Researcher: The target is a DUF192 domain-containing protein from a Candidatus Woesearchaeota archaeon, and the binder is a 92-residue minibinder. Which surface does the binder cover?
Target sequence: MAGKETKFLKDWAVRYIKNKDIITKKITSLKENESDFTVVKETEHKYFIIPFLKDIKEVTEFKKYEHGKTLICFHTNDNFNFLIENWNDFVGLGRHFVIYFVNPFSKLDRVLNICPYTHQLISDEESLKLGLKTMSETVEFTTEEEIKKIVSS
Starting binder: HRRSGRFSEEEEKALKRFYRFLFLAGSILQALYSEEDDEEAEELFEKHVKDMRDIRKNARGGRMSPREALRALFFYARNAEGFSRFFAALSQ

A model of the two together, with the target as the first chain:
């Protein structure tokens, strides 16, 4: 059974992806499971929902999926630090891997996306650090506590 | 240019703007090519990554001032073959 936070984030993400496709109408199918969903356009793309990142092994398992793939989590400081602390493992997921940091209630942008592979290739240590910090501030951070409160109400 | 560490306040601001734009350009490049995996798309992606890295390296090595690097990256994004379509698509 997926937890309440996983279900909330998955449902939000499905609406987000559908809304981005309203004009182009390229999605030919969308299939939801408890903690992921798959979208087909010209190729297949799988979205994995992990609201709070705790174990890098859950993420490195995504290497087995050979199509486009996106990990979706909440935009918390802990989740963002998890990306930084495990940067090389995320880079190893390749060019077609993206991570979304989501705050559905941000007064700013609500989704920050990052491709670790691409930024590793373009940046050096100093430019990467500044770029990541700057981009992290484009979406308001939330907390696990705030999310659990909202989802329970 | 001499090695960094003695940049003026205005130069430091320009360098930060350059790094921000570099990161944004990388994100946009990834978004443009994320669903493309044919050989031509791969070659264009790698070319753009290399060209942007080269601009960054010139800025870091002092061959360009931070302002010059920012202008070079902006000019590249507007004019590079294949990449300019990306900005046209984004304006929609």
């Amino acid at each position: 059974m997926a937890g309440k936070e996983t279900k909330f984030l998955k449902d939000w993400a499905v609406r987000y992806i559908k809304n981005k496709d309203i004009i182009t109408k390229k999605i030919t199918s969308l299939k939801e499971n408890e903690s992921d969903f798959t979208v087909v356009k010209e190729t297949e793309h799988k979205y994995f929902i992990i609201p709070f990142l705790k174990d890098i092994k859950e993420v490195t398992e995504f290497k087995k999926y050979e199509h486009g793939k996106t990990l979706i989590c909440f935009h918390t400081n802990d989740n963002f630090n998890f990306l930084i602390e495990n940067w090389n493992d995320f880079v190893g997921l390749g060019r077609h891997f993206v991570i979304y940091f989501v705050n559905p209630f941000s007064k700013l942008d609500r989704v920050l996306n990052i491709c670790p592979y691409t930024h590793q290739l373009i940046s050096d240590e100093e430019s990467l650090k500044l770029g990541l910090k700057t981009m992290s501030e484009t979406v308001e951070f939330t907390t696990e506590e705030e999310i659990k409160k909202i989802v329970s109400s | 240019h001499r090695r960094s560490g003695r940049f003026s306040e205005e130069e430091e601001k320009a360098l930060k703007r350059f790094y921000r734009f570099l990161f944004l350009a990388g994100s946009i490049l990834q978004a443009l090519y994320s669903e493309e995996d044919d050989e031509e798309a791969e070659e264009l992606f790698e070319k753009h990554v290399k060209d942007m890295r080269d601009i960054r390296k010139n800025a870091r090595g002092g061959r360009m001032s931070p302002r010059e690097a920012l202008r070079a990256l902006f000019f590249y994004a507007r004019n590079a073959e294949g990449f300019s379509r990306f900005f046209a698509a984004l304006s929609q």

Modeller: It covers a mixed surface. One part is greasy and mostly helical, with the target's I122, L128, L130, L132 and M135. Around it sit charged and polar residues: R95 is positive, D124 and E126 are negative, and H45, H96 and H119 can hydrogen-bond. The binder lays two helices across this. Helix 1 brings Y19, L22, F23, S27 and Q30; helix 2 brings E42, F45, V49, R53, R56 and R60; the loop between them passes H45 and H96. No binding has been measured here: the structures and the effects of every mutation are computed.

Researcher: Round 1 changes the loop, with E35L. Is it expected to be affinity-enhancing or affinity-reducing?

Modeller: Expected to be reducing. The binder's E35 makes only marginal contact with the target's T43, and L35 has no reliably predicted placement to compare. Swapping a charged side chain for a greasy one probably suits this polar edge poorly. The start remains the running best.

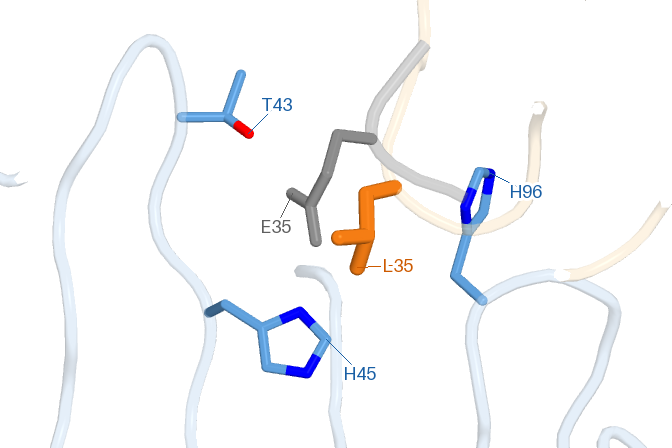
E35L in close-up, with the old side chain gray, the new one orange and the target's T43, H45 and H96 blue. The close-ups each come from a single predicted structure, whose polar contacts are dashed; the text goes by what most predictions agree on, which may be fewer bonds.

Researcher: Round 2 pairs two helix 2 mutations, E42L and R56E. How would you characterise the binding outcome?

Modeller: Severely impaired binding, by prediction. In the running best, E42 forms a salt bridge with the target's R95. R56 forms another with D124 and hydrogen-bonds to the backbone of I122. The model can't place the double mutant with confidence. Losing one charge and reversing another likely hurts, but this round can't divide the blame.

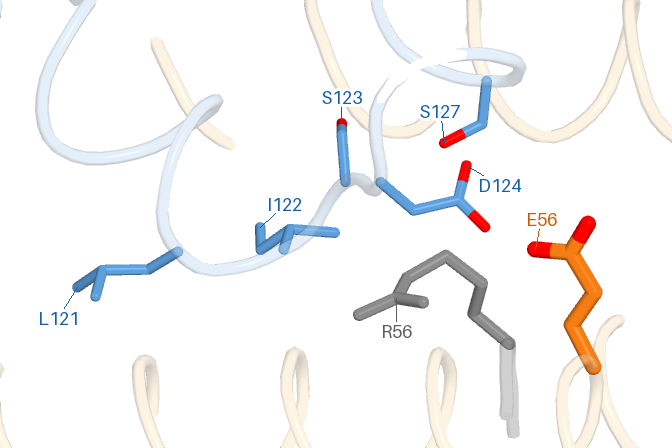
R56E laid onto the earlier design's pose, near the target's L121, I122, S123, D124 and S127.

Researcher: Round 3 is K16E, on helix 1. True or false: it makes the binder a weaker binder of the target?

Modeller: False; it is predicted to become a stronger binder. E16 still touches the target's L130, as K16 did. Elsewhere R20 gains contact with L130, F23 with L128 and L29 with I122, while R56 loses its salt bridge with D124 and R60 its one with E126. Those contacts point both ways, so they don't really explain the gain. K16E is carried forward in the running best.

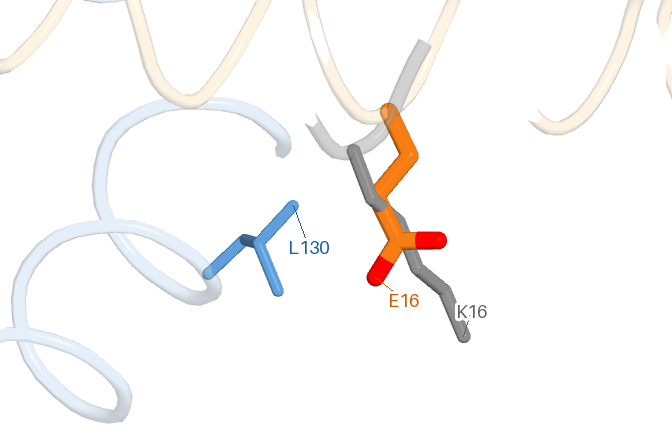
K16E in close-up beside the target's L130.

Researcher: Round 4 tries Y33D, at the end of helix 1. Does that render the binder less effective at binding the target?

Modeller: Yes, far less effective in the predictions. Y33's listed contact is a hydrogen bond from its backbone to the target's R95, and D33 has no dependable pose. Since aspartate has a backbone too, that contact alone doesn't explain the loss. Giving up a large aromatic side chain may matter. The running best keeps Y33.

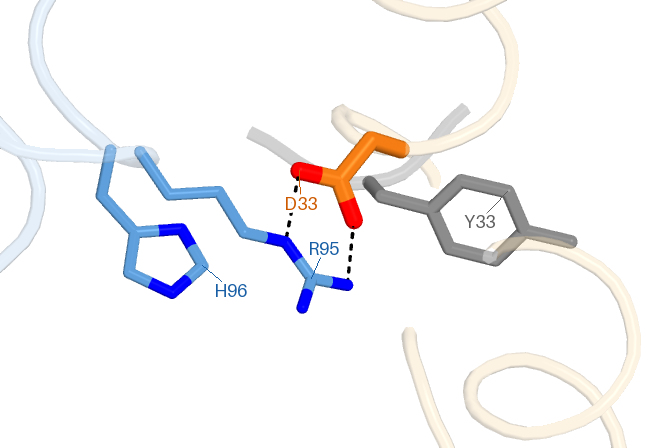
Y33D in close-up, with the target's R95 and H96.

Researcher: Round 5 returns to the loop with E35M. What happens to binding if we go with it?

Modeller: It gets weaker, according to the model. E35 rests against the target's H45 in the running best, and M35 does the same. Contact survives but charge doesn't, so the charge is probably part of what E35 contributes. E35 stays.

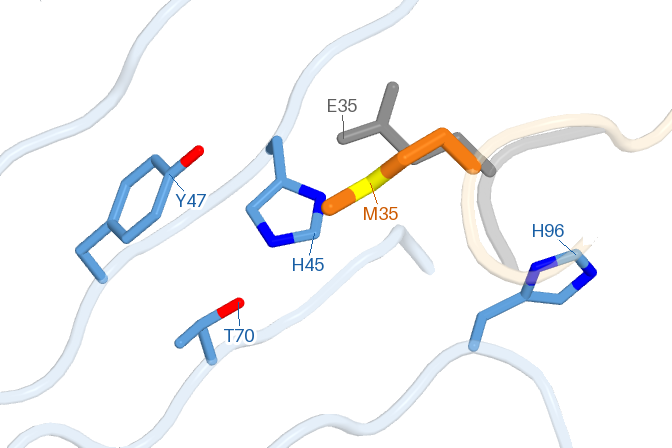
E35M in close-up, with the target's H45, Y47, T70 and H96.

Researcher: Next door, round 6 is E36Q. Affinity-enhancing or affinity-reducing?

Modeller: Expected to be neither. The backbone of residue 36 hydrogen-bonds to the target's R95 before and after. The side chain's charge disappears without touching that bond, which probably explains the flat result. The running best is unchanged.

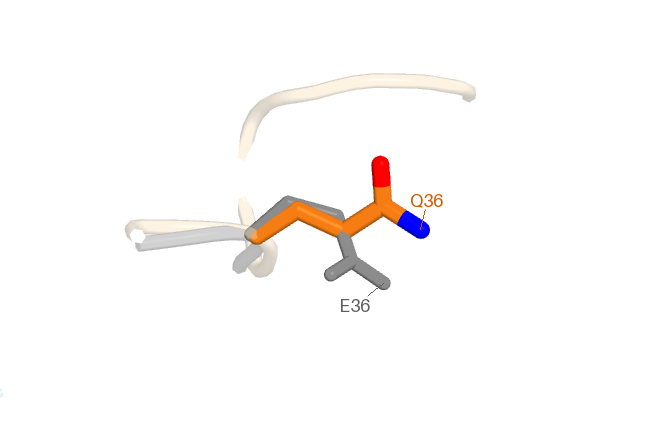
E36Q in close-up, where no target residue is close enough to be drawn.

Researcher: Round 7 combines R56M and R60S on helix 2. How do you characterise the outcome?

Modeller: Badly impaired binding, as predicted. R56 hydrogen-bonds to the backbone of the target's I122 and S123 and lies against S123 and D124; R60 has a salt bridge with D124. No trustworthy pose emerges for the pair. Removing two positive charges beside an acidic residue is a likely cause, though their shares are unknown. Neither is carried forward.

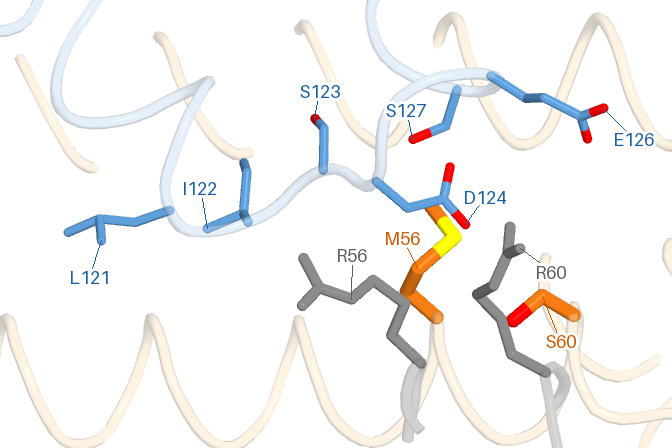
R56M and R60S in close-up, with the target's L121, I122, S123, D124, E126 and S127.

Researcher: Round 8 puts Q30Y together with Y33D. True or false: this makes a weaker binder?

Modeller: True, and much weaker by prediction. Q30 is busy: it hydrogen-bonds to the target's N113 and H119 and to the backbone of N113 and C115, and it also touches I114 and T118. The double mutant's pose is uncertain. Y33D alone was already predicted to be very damaging, so Q30Y can't be judged here. The running best stands.

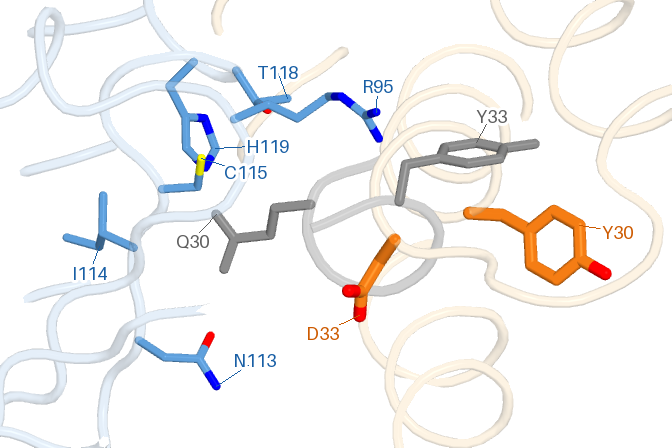
Q30Y and Y33D laid onto the earlier design's pose, with the target's R95, N113, I114, C115, T118 and H119.

Researcher: Round 9 is L22F, in the middle of helix 1. Does it render the binder less effective?

Modeller: Yes, less effective in the model. L22 touches the target's I122, S123 and S127; F22 keeps only I122. R56 regains a salt bridge with D124, but Y19 loses E126, R20 loses L130 and L29 loses I122. The bulkier ring probably fits less well here. L22 stays.

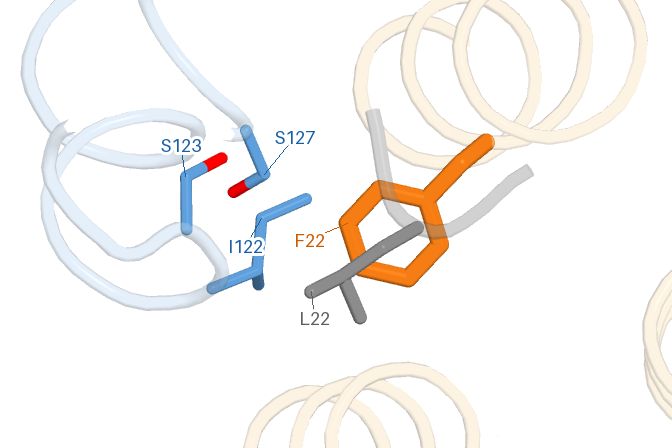
L22F in close-up, with the target's I122, S123 and S127.

Researcher: Round 10 keeps the loop's negative charge but shortens the side chain: E35D. What happens to binding?

Modeller: It is predicted to weaken. D35 hydrogen-bonds to the target's H45, where E35 simply rests against it. That new bond doesn't rescue the design, so glutamate's extra length probably counts as well as its charge. E35 remains in the running best.

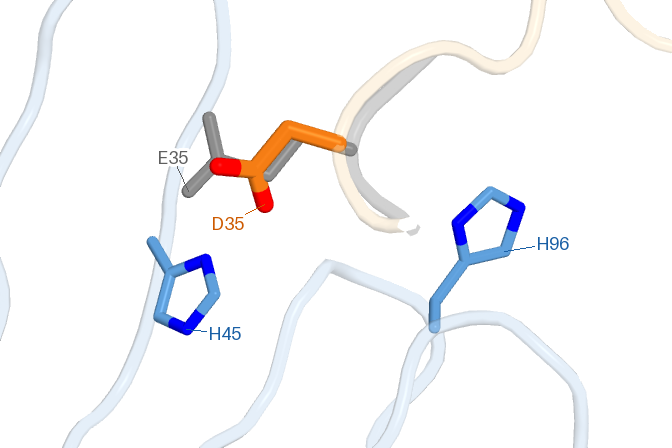
E35D in close-up, with the target's H45 and H96.

Researcher: Round 11 trims an aromatic on helix 1, F23L. Enhancing or reducing?

Modeller: Expected to be enhancing. F23 touches the target's H119, L128, G131, L132 and M135. L23 gives up L128, reaches I122, keeps the others and adds a backbone hydrogen bond to H119. Nearby, Q30 gains hydrogen bonds to T118 and to the backbone of R95, though it loses the one to N113's backbone. A smaller greasy side chain seems to suit this greasy patch. F23L joins K16E in the running best.

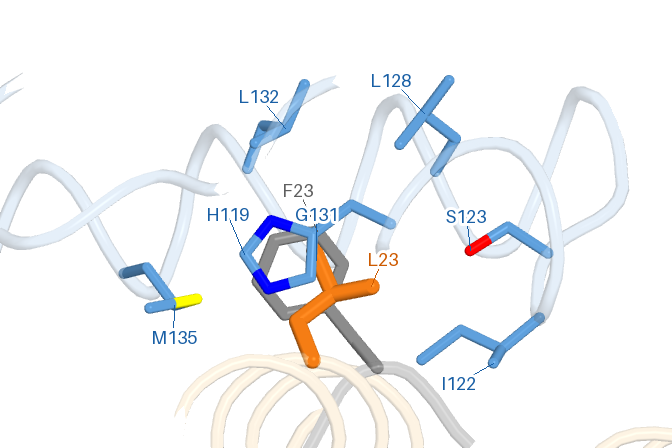
F23L in close-up, with the target's H119, I122, S123, L128, G131, L132 and M135.

Researcher: Round 12 is S27G, one turn further along. How would you characterise binding?

Modeller: Strongly impaired, by prediction. S27 hydrogen-bonds to the target's H119, and G27 gives no pose worth reading. Glycine has no side chain to make such a bond, which is a plausible reason. S27 stays.

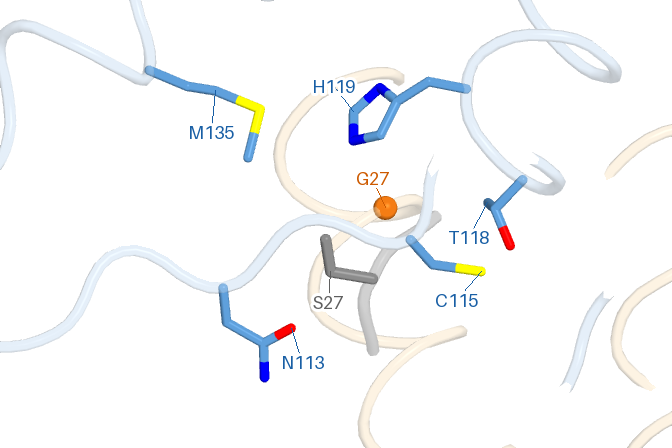
S27G in close-up, with the target's N113, C115, T118, H119 and M135.

Researcher: Round 13 revisits position 22 with L22M. True or false: a weaker binder?

Modeller: True, it is predicted to become weaker. L22 touches the target's I122, while M22 touches S123 instead. A greasy side chain has swapped a greasy neighbour for a polar one, which probably costs something. Leucine holds its place in the running best.

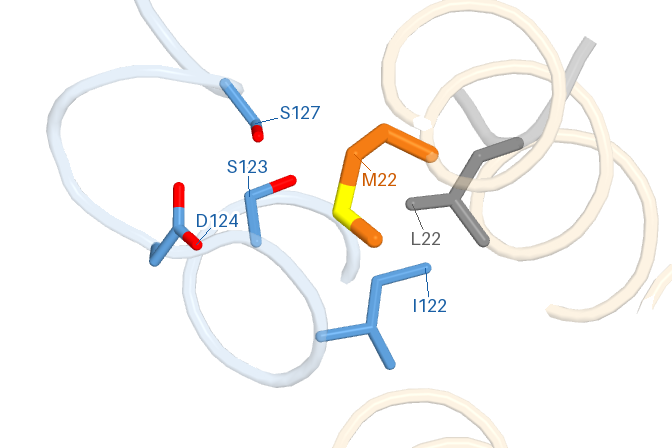
L22M in close-up, with the target's I122, S123, D124 and S127.

Researcher: Round 14 pairs L24Q on helix 1 with D37G in the loop. Is the binder less effective?

Modeller: Yes, much less effective in the predictions. Yet L24 only grazes the target's M135, and D37 only grazes H96. Such slight contacts don't explain so large a loss, the mutant has no firm pose, and the two mutations can't be separated. Both are dropped.

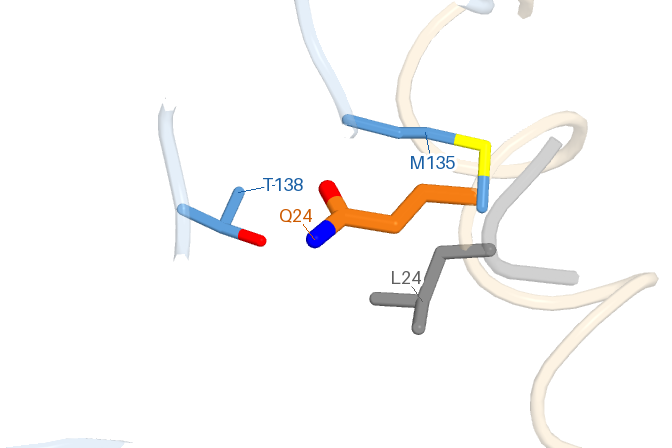
L24Q in close-up, with the target's M135 and T138.

Researcher: Round 15 tests E42L by itself. What happens to binding?

Modeller: It gets far weaker, the model says. E42's salt bridge with the target's R95 is the contact at stake, and L42 can't be placed confidently. Leucine has no charge to offer R95, the likely reason. So E42L is enough to cause a large predicted loss without R56E. E42 stays.

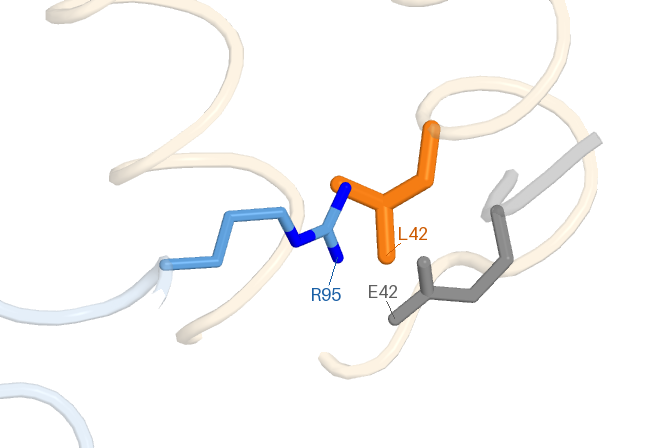
E42L laid onto the earlier design's pose, beside the target's R95.

Researcher: Round 16 is V49M, greasy for greasy on helix 2. Enhancing or reducing?

Modeller: Expected to be strongly reducing. V49 sits against the target's L121 and I122, and M49 yields no dependable pose. Both side chains are greasy, so the longer methionine's size is the likelier problem. The running best keeps V49.

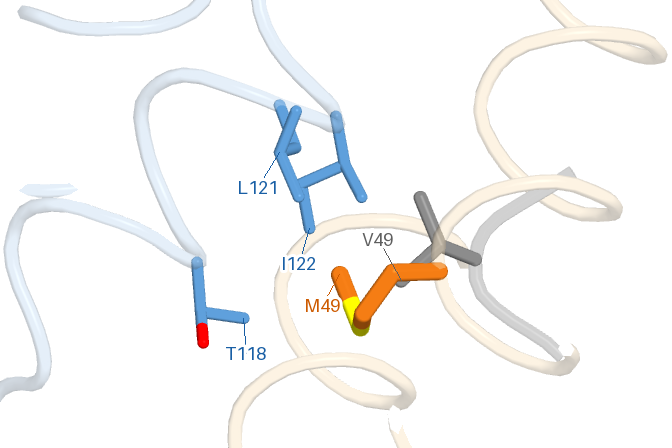
V49M in close-up, with the target's T118, L121 and I122.

Researcher: Round 17 joins S34L in the loop with R60S on helix 2. How do you characterise the outcome?

Modeller: Improved binding, as predicted. S34 has a backbone hydrogen bond to the target's H96. L34 keeps it and adds side-chain contact with H45, H96 and V98. R60 gives up salt bridges with D124 and E126, and S60 only brushes D124. The added greasy contact may outweigh the lost charges, but the two effects aren't isolated. Both mutations enter the running best.

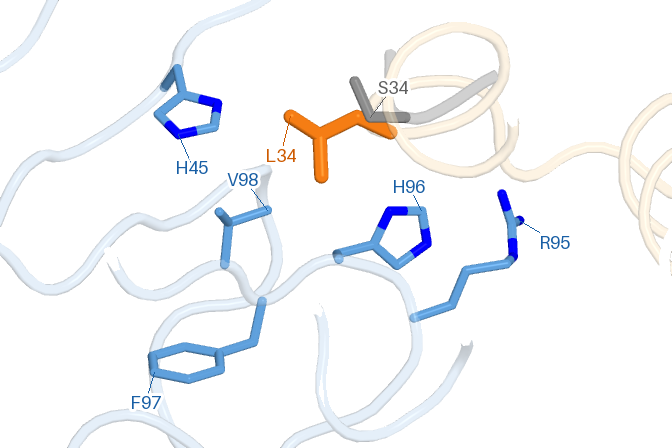
S34L in close-up, with the target's H45, R95, H96, F97 and V98.

Researcher: Round 18 is Y19A, near the start of helix 1. True or false: a weaker binder?

Modeller: True, weaker by prediction. Y19 hydrogen-bonds to the target's E126 and also touches S127 and L130; A19 keeps only L130. Alanine is too small and nonpolar to replace those contacts, the probable reason. Y19 stays.

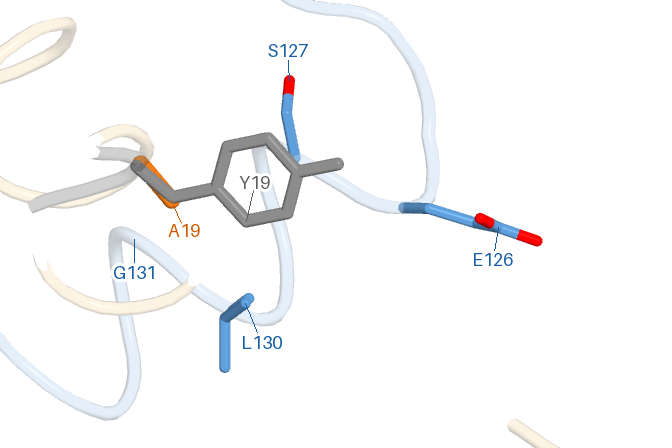
Y19A in close-up, with the target's E126, S127, L130 and G131.

Researcher: So which design is the overall best?

Modeller: The one carrying K16E, F23L, S34L and R60S. It is predicted to be a far better binder than the start, with a confidently modelled interface, though whether it really binds is unknown.
Final binder: HRRSGRFSEEEEKALERFYRFLLLAGSILQALYLEEDDEEAEELFEKHVKDMRDIRKNASGGRMSPREALRALFFYARNAEGFSRFFAALSQ

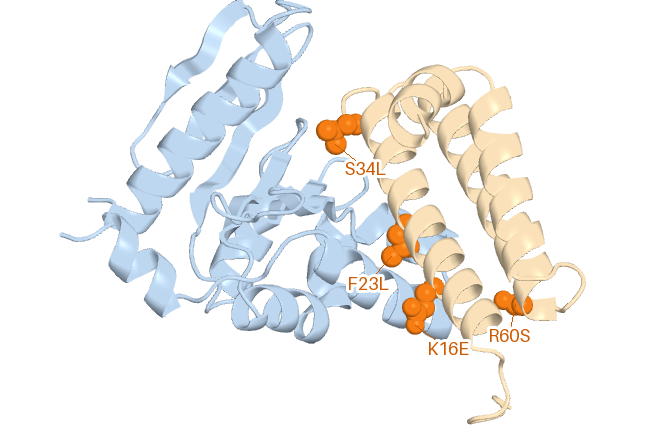
The whole final complex, with the target pale blue, the binder pale orange and the side chains that differ from the start as orange spheres.

Researcher: What does this target want from a binder?

Modeller: The predictions favor matching each patch in kind. Against the target's greasy helical surface, they favor leucine at 22, where phenylalanine and methionine both do worse, leucine over phenylalanine at 23, and valine over methionine at 49. Greasy isn't enough; size matters too.

Around that patch, they favor polar side chains that make specific bonds: Y19 to E126, S27 to H119, and E42 to R95. R56 probably belongs here, facing D124, but both of its replacements were tested alongside other mutations. In the loop, glutamate at 35 is predicted to beat leucine, methionine and aspartate, while 36 tolerates glutamine. Y33 is worth keeping, and glutamate is favored at 16, though the contacts explain neither well.

L34 with S60 is favored as a pair, so R60's salt bridges look dispensable in that setting. What to avoid, on these predictions, is removing the charge facing R95, stripping S27 to glycine, or assuming that a bulkier greasy side chain will improve the predicted binding.